Interviewer: What surface does the binder cover on this acyl carrier protein from a Saprospiraceae bacterium? Here are the sequences.

Target: MKTHILQYLSYILGRPAQQIYSSDSLENDLQLDSIDRMDLIFKLENMFGVELSADEIEKVNTVDDLCFAFEHSHSLLTH

Starting nanobody: QVQLVESGGGVVQAGGSLRLSCAASGSISSNAIFAWYRQAPGNVRRLVAAINSANGRTNYEDSVRGRFTISRDNAENTVSLQMNSLKPEDTAIYYCNVFYLDPSSGGPYESWGQGTQVTVSS

Co-folded model of the target and the binder:
């Protein structure tokens, strides 16, 4: 799951996945504004067949937060 | 690969309505996301509305919510954007977009139309 998220971020940012760090802020380090983040999340939800709640979306600030939110949400669906 | 052809753009007075249409050709995954983006002069291309083909879920940029409606017609393989209560701020080139994971490559597939101009005059 994390590998697919990094590959997609690499695609939209136009930089190698190795240059995208877990601690990177989506807004401040990767320059993704609120519209970009909503677009990103909507596409990832489609890729993984999950839907994040408003509370989960609010907690997503870094690349690591993004990966955790989707990994956690997917785990809940499989149980 | 997938070809997207937009239509329905034009010039309309403020408060008016337009309906954009996008015809898709080629093989498309049944879980594709169709979207409309727009680009005003001197600005970056921005999401307007998106629809998930698998479950019909939609996403709208805040400034168009309640005024624009995205819909799809699976029988004709088209996606439409009904634009009501148009404002001069809506003036832009509108692009149709399709996105999905390509099962044969495992990577993202994305295709864009050539765009259709919408001009809203006061």
């Amino acid at each position: 799951m994390k590998t697919h998220i990094l590959q997609y971020l690499s695609y939209i940012l136009g930089r190698p996945a190795q240059q995208i760090y877990s601690s990177d802020s989506l807004e401040n380090d990767l320059q993704l504004d609120s519209i970009d983040r909503m677009d990103l999340i909507f596409k990832l939800e489609n890729m993984f067949g999950v839907e994040l709640s408003a509370d989960e979306i609010e907690k997503v600030n870094t690349v690591d937060d993004l990966c955790f939110a989707f990994e956690h949400s997917h785990s809940l669906l499989t149980h | 690969q997938v070809q997207l052809v937009e239509s329905g753009g034009g010039v309309v007075q403020a408060g008016g309505s337009l309906r954009l249409s996008c015809a898709a050709s080629g093989s498309i995954s049944s879980n594709a996301i169709f979207a409309w983006y727009r680009q005003a002069p001197g600005n970056v291309r921005r999401l307007v509305a998106a629809i998930n083909s698998a479950n019909g879920r939609t996403n709208y940029e805040d400034s168009v919510r309640g005024r624009f409606t995205i819909s799809r017609d699976n029988a004709e393989n088209t996606v439409s954007l009904q634009m009501n209560s148009l404002k001069p701020e809506d003036t832009a080139i509108y692009y149709c977009n399709v996105f999905y994971l390509d099962p044969s490559s495992g990577g993202p597939y994305e295709s864009w139309g050539q765009g259709t101009q919408v001009t809203v005059s006061s």

Designer: A mostly helical face. Numbering sequentially along each chain, the target offers nonpolar and aromatic side chains at Y8, Y11, I35, F42 and M47, among polar ones such as D33, D39, K43, E45, N46 and E51. The nanobody covers it with its CDR loops and part of its framework. Every structure and outcome here is computed, with no binding measurements behind it.

Interviewer: Is N52L/S53T, in CDR2, harmful or helpful?

Designer: Helpful, the prediction says, so it becomes the baseline. The binder's N52 hydrogen-bonds to target N46, whereas leucine rests against both N46 and F42. Covering that aromatic ring may be worth more than the hydrogen bond, though the mutations aren't tested separately. Position 53 makes no lasting contact either way. Elsewhere, binder E110 loses its salt bridge to target K43.

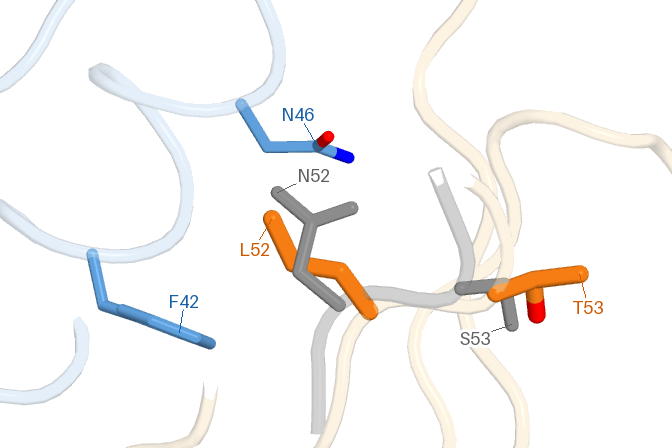
N52L/S53T beside target F42 and N46, with old side chains gray, new ones orange and target residues blue. Each close-up shows one of several predicted models, with close polar atoms joined by dashes; some don't hold up in repeat predictions, and the text doesn't count them.

Interviewer: If we swap in R57Y/F99D, does the binder hold on any differently?

Designer: Yes, its predicted hold is far weaker, and the baseline stays. In the baseline, CDR2's R57 lies against target F42 and forms salt bridges with E45 and E51, while CDR3's F99 sits against Y8 and K43. The variant has no reliable docked arrangement. Losing a positive charge by the glutamates or putting aspartate in an aromatic ring's place could each be responsible.

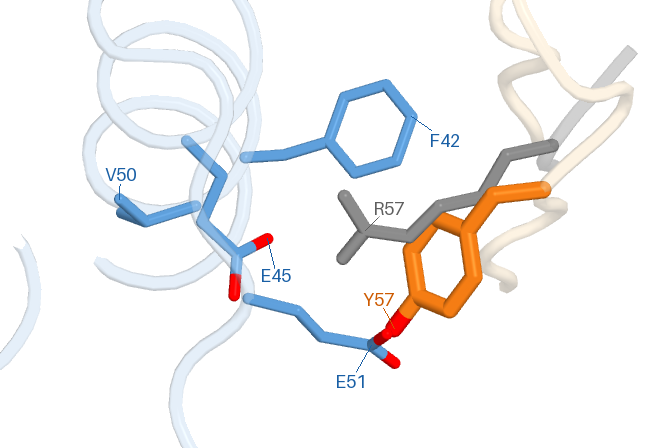
R57Y with target F42, E45, V50 and E51.

Interviewer: With I33L/F99Y, would the binder grip more firmly?

Designer: No, much less firmly, as modelled. CDR1's I33 normally fits against target K43 and N46, and F99 also meets K43. Shifting a branch and adding a hydroxyl look modest, yet no dependable complex emerges. This area may be sensitive to shape.

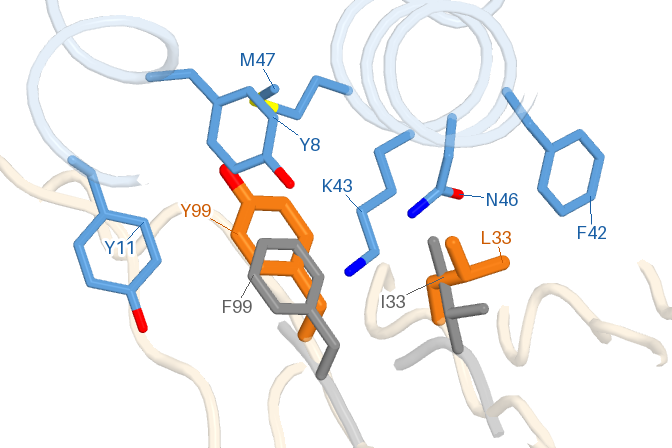
I33L/F99Y with target Y8, Y11, F42, K43, N46 and M47.

Interviewer: Would replacing the baseline with N31G/F99Y improve our hit?

Designer: No, it's a predicted setback. Binder residue 31 hydrogen-bonds to target N46 through its backbone, which glycine preserves, and Y99 still meets Y8 and K43. The contacts don't explain the drop. Since F99Y can dock here, I33L probably contributes to the previous design's larger loss.

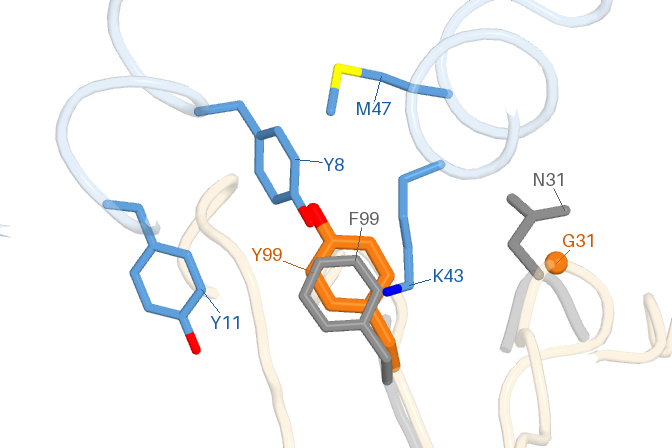
N31G/F99Y with target Y8, Y11, K43 and M47.

Interviewer: How would you categorise R57Y/N59M: affinity-enhancing, reducing or neutral?

Designer: Strongly affinity-reducing, in the prediction. The baseline's N59, in CDR2, touches target M38 and F42, seemingly suitable neighbours for methionine. But tyrosine can't reproduce R57's salt bridges, and no trustworthy placement is found, so I can't judge the methionine separately.

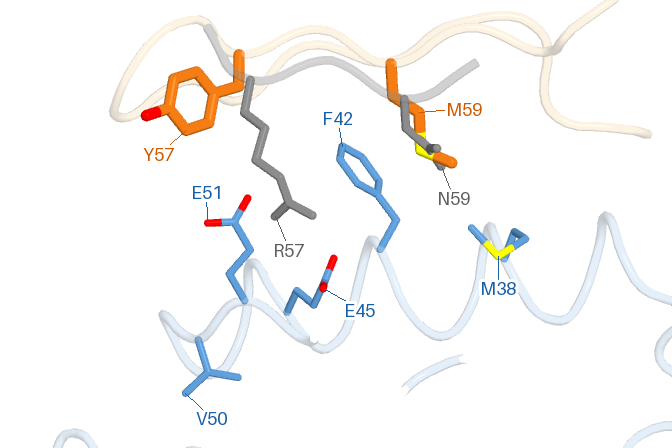
R57Y/N59M with target M38, F42, E45, V50 and E51.

Interviewer: Does R57Y/T58W help or harm?

Designer: It's predicted to do considerable harm. Binder T58 only grazes target F42, and again the variant has no settled binding position. Tryptophan's bulk might matter, but R57Y has now fared badly with different partners, which points toward the lost arginine.

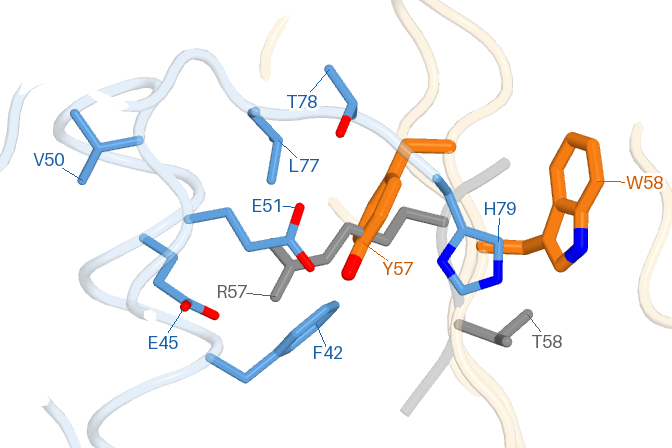
R57Y/T58W with target F42, E45, V50, E51, L77, T78 and H79.

Interviewer: Does swapping in L52M/G106D change the binder's hold?

Designer: Yes, it's predicted to hold on far better, and this becomes the baseline. Methionine keeps leucine's contacts with target F42 and N46 and also reaches E45. Its longer, unbranched chain may follow the helix surface more closely. Position 106, in CDR3, has no stable contact before or after, so the visible change is at 52, although aspartate could act indirectly.

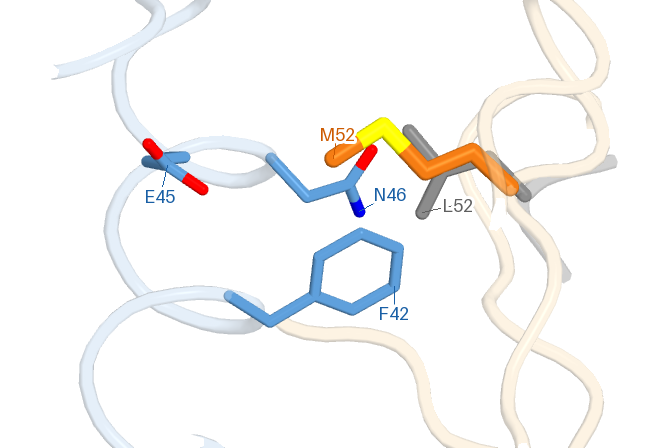
L52M with target F42, E45 and N46.

Interviewer: Would L101W/S105I, in CDR3, give a firmer grip?

Designer: Yes, a firmer one is expected, and both mutations carry forward. Binder L101 touches target Y8 and M47, and tryptophan's broad ring extends that coverage to H4 and Q7. Position 105 makes no consistent contact either way. The loop's contacts also rearrange: binder P103 leaves H4 and M47, while D106 gains a hydrogen bond to H4 and a backbone one to Q7. The gain may reflect both the ring and the reseated loop.

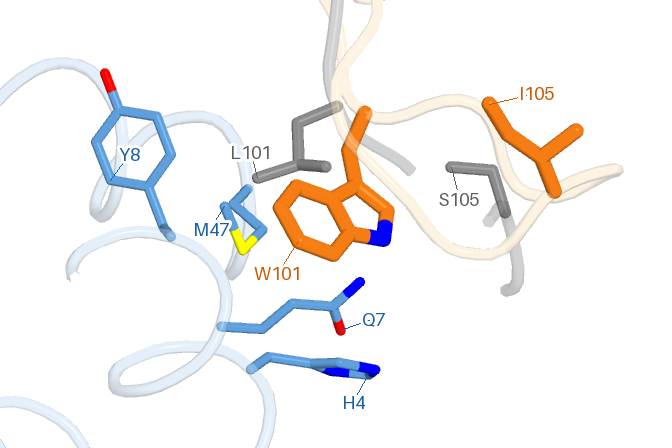
L101W/S105I with target H4, Q7, Y8 and M47.

Interviewer: Would moving to M52D/E110I be an improvement?

Designer: No, a computed step backward. Aspartate still touches target F42 and N46, even hydrogen-bonding to N46, but it loses E45 and brings negative charge near that glutamate. In CDR3, isoleucine replaces E110's hydrogen bond to target Y11 with nonpolar contact, and binder P108 comes off Y11. Either site could account for the loss.

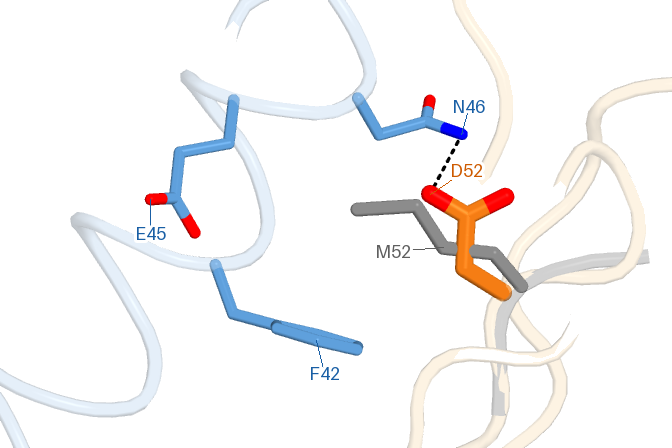
M52D with target F42, E45 and N46.

Interviewer: Which category does M52N/W101G fall into?

Designer: Affinity-reducing, by a wide predicted margin. Asparagine keeps only target F42 among methionine's partners, and glycine just brushes M47, giving up tryptophan's spread over H4, Q7 and Y8. Binder P103 returns to H4 and M47 as D106 loses its hydrogen bonds. That reversal suggests W101 supports the baseline's loop arrangement.

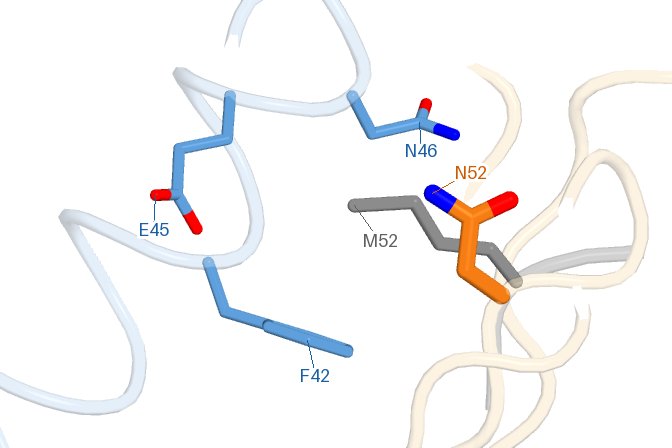
M52N with target F42, E45 and N46.

Interviewer: Is R57K/D106Y helpful or harmful?

Designer: Harmful, going by the prediction. Lysine retains arginine's contact with target F42 and its salt bridges to E45 and E51. Tyrosine at 106 keeps the backbone hydrogen bond to Q7 but loses the bond to H4. That could explain the decline, as could lysine's lack of arginine's flat tip. Unlike the R57Y designs, this one docks, consistent with positive charge mattering.

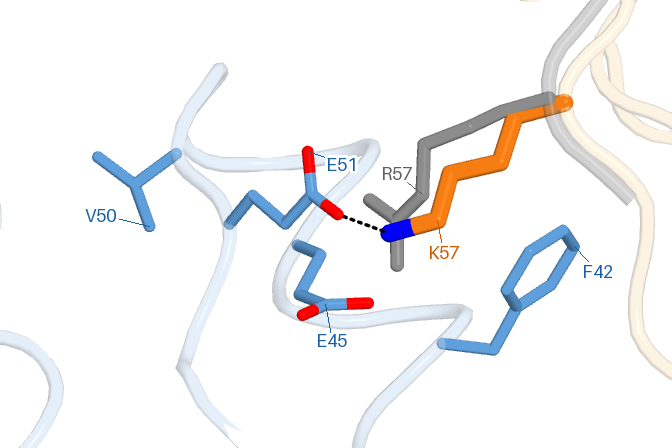
R57K with target F42, E45, V50 and E51.

Interviewer: If we swap in A50Y/M52N, is the hold any different?

Designer: Yes, the modelled hold weakens sharply. CDR2's small A50 sits against target F42. Tyrosine touches both F42 and M38, while N52 only skims E51. Binder L47 gains M38 and F42, and N55 hydrogen-bonds to E51, but R57 and N59 come off F42 and I33 leaves K43. I suspect the ring crowds its neighbours, with the lost methionine adding to the cost.

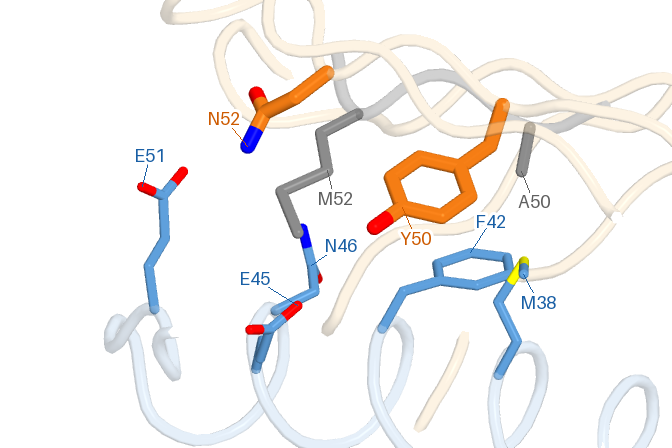
A50Y/M52N with target M38, F42, E45, N46 and E51.

Interviewer: Would the binder hold more firmly with A50V/F99W?

Designer: No, far less firmly, according to the prediction. Valine still meets target F42, and W99 adds N46 to Y8 and K43, but the binder shifts. Its W101 now reaches N46 and its L47 reaches I35, while framework Y37 loses its hydrogen bonds to target D39 and K43. Extra bulk at either site may push the binder out of register, so new contacts needn't mean a better fit.

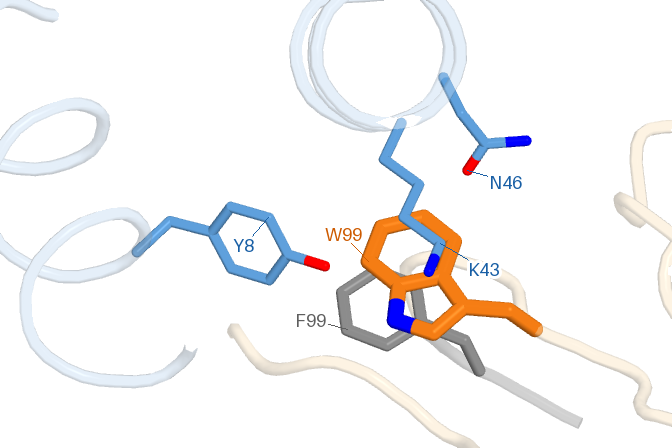
F99W with target Y8, K43 and N46.

Interviewer: Would trading the baseline for I51F/M52G improve things?

Designer: No, a setback is predicted. Binder I51 has only marginal contact with target F42, and phenylalanine there has nothing steady. Glycine at 52 loses E45 and scarcely reaches F42 and N46. Uncovering that patch is the likeliest cost, though I51F could also disturb CDR2.

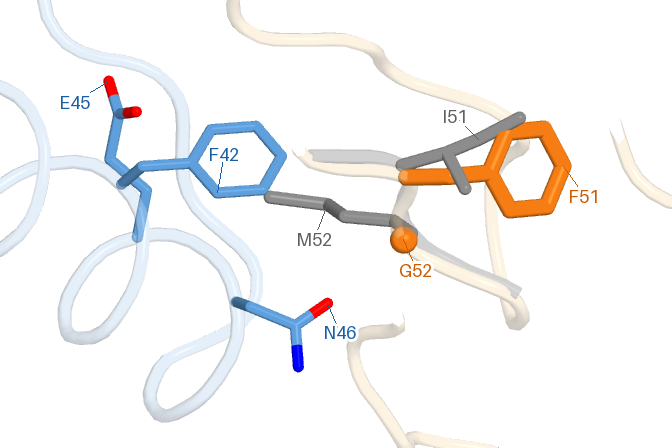
I51F/M52G with target F42, E45 and N46.

Interviewer: How would you classify P108A/E110Q?

Designer: Affinity-reducing, as computed. Alanine still touches target Y11, and glutamine still hydrogen-bonds to it. What disappears is binder D106's bonding to H4 and Q7. Proline's rigidity may help position the loop, but glutamate's charge goes too, so the cause is unresolved.

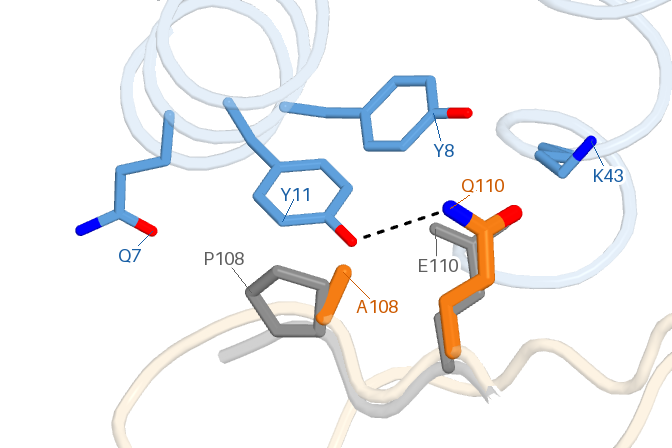
P108A/E110Q with target Q7, Y8, Y11 and K43.

Interviewer: Is R57W/F99L harmful or helpful?

Designer: Very harmful, the prediction indicates. Tryptophan has no charge to pair with target E45 and E51, and leucine removes the ring that lies against Y8 and K43. No credible docking results, as with every design that puts an aromatic residue at 57.

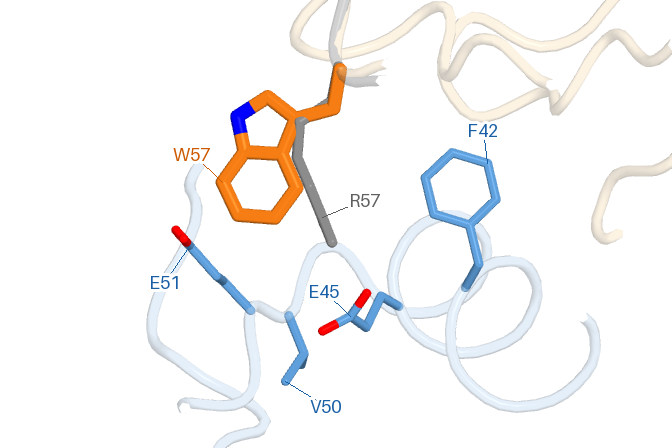
R57W with target F42, E45, V50 and E51.

Interviewer: Which design comes out best overall?

Designer: The one carrying N52M/S53T/L101W/S105I/G106D. It's predicted to bind far better than the starting nanobody, with a confidently modelled interface.

Its sequence: QVQLVESGGGVVQAGGSLRLSCAASGSISSNAIFAWYRQAPGNVRRLVAAIMTANGRTNYEDSVRGRFTISRDNAENTVSLQMNSLKPEDTAIYYCNVFYWDPSIDGPYESWGQGTQVTVSS

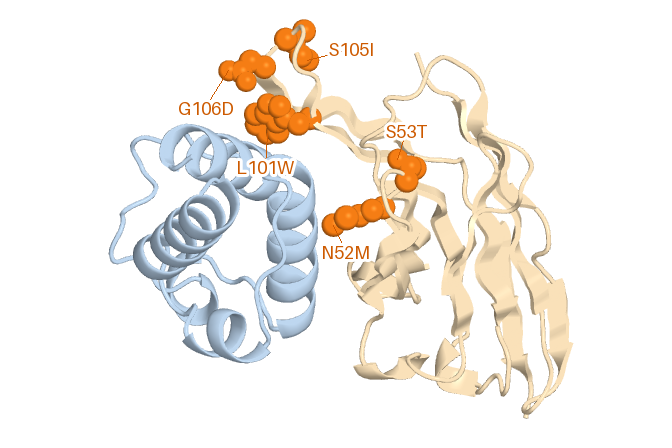
The final complex, with the target pale blue, the binder pale orange and side chains that differ from the start as orange spheres.

Interviewer: What does this target want from a binder?

Designer: Around target F42, the predictions favor a long, flexible, nonpolar side chain at binder position 52, methionine being the best tried, with a small alanine at 50 and arginine at 57 to pair with E45 and E51. Near target K43, they favor keeping the binder's I33 and F99, along with Y37, which also bonds to D39. Framework R46 supplies positive charge for target D33 and D36.

On the helix bearing target H4, Q7, Y8 and Y11, they favor a broad tryptophan at binder position 101, aspartate at 106 for hydrogen bonding, and P108 and E110 against Y11.

They disfavor aromatics at 57, short polar residues or glycine at 52, extra bulk at 50 and the replacements tried at 99. Because mutations come in pairs throughout, each single-position preference remains an inference.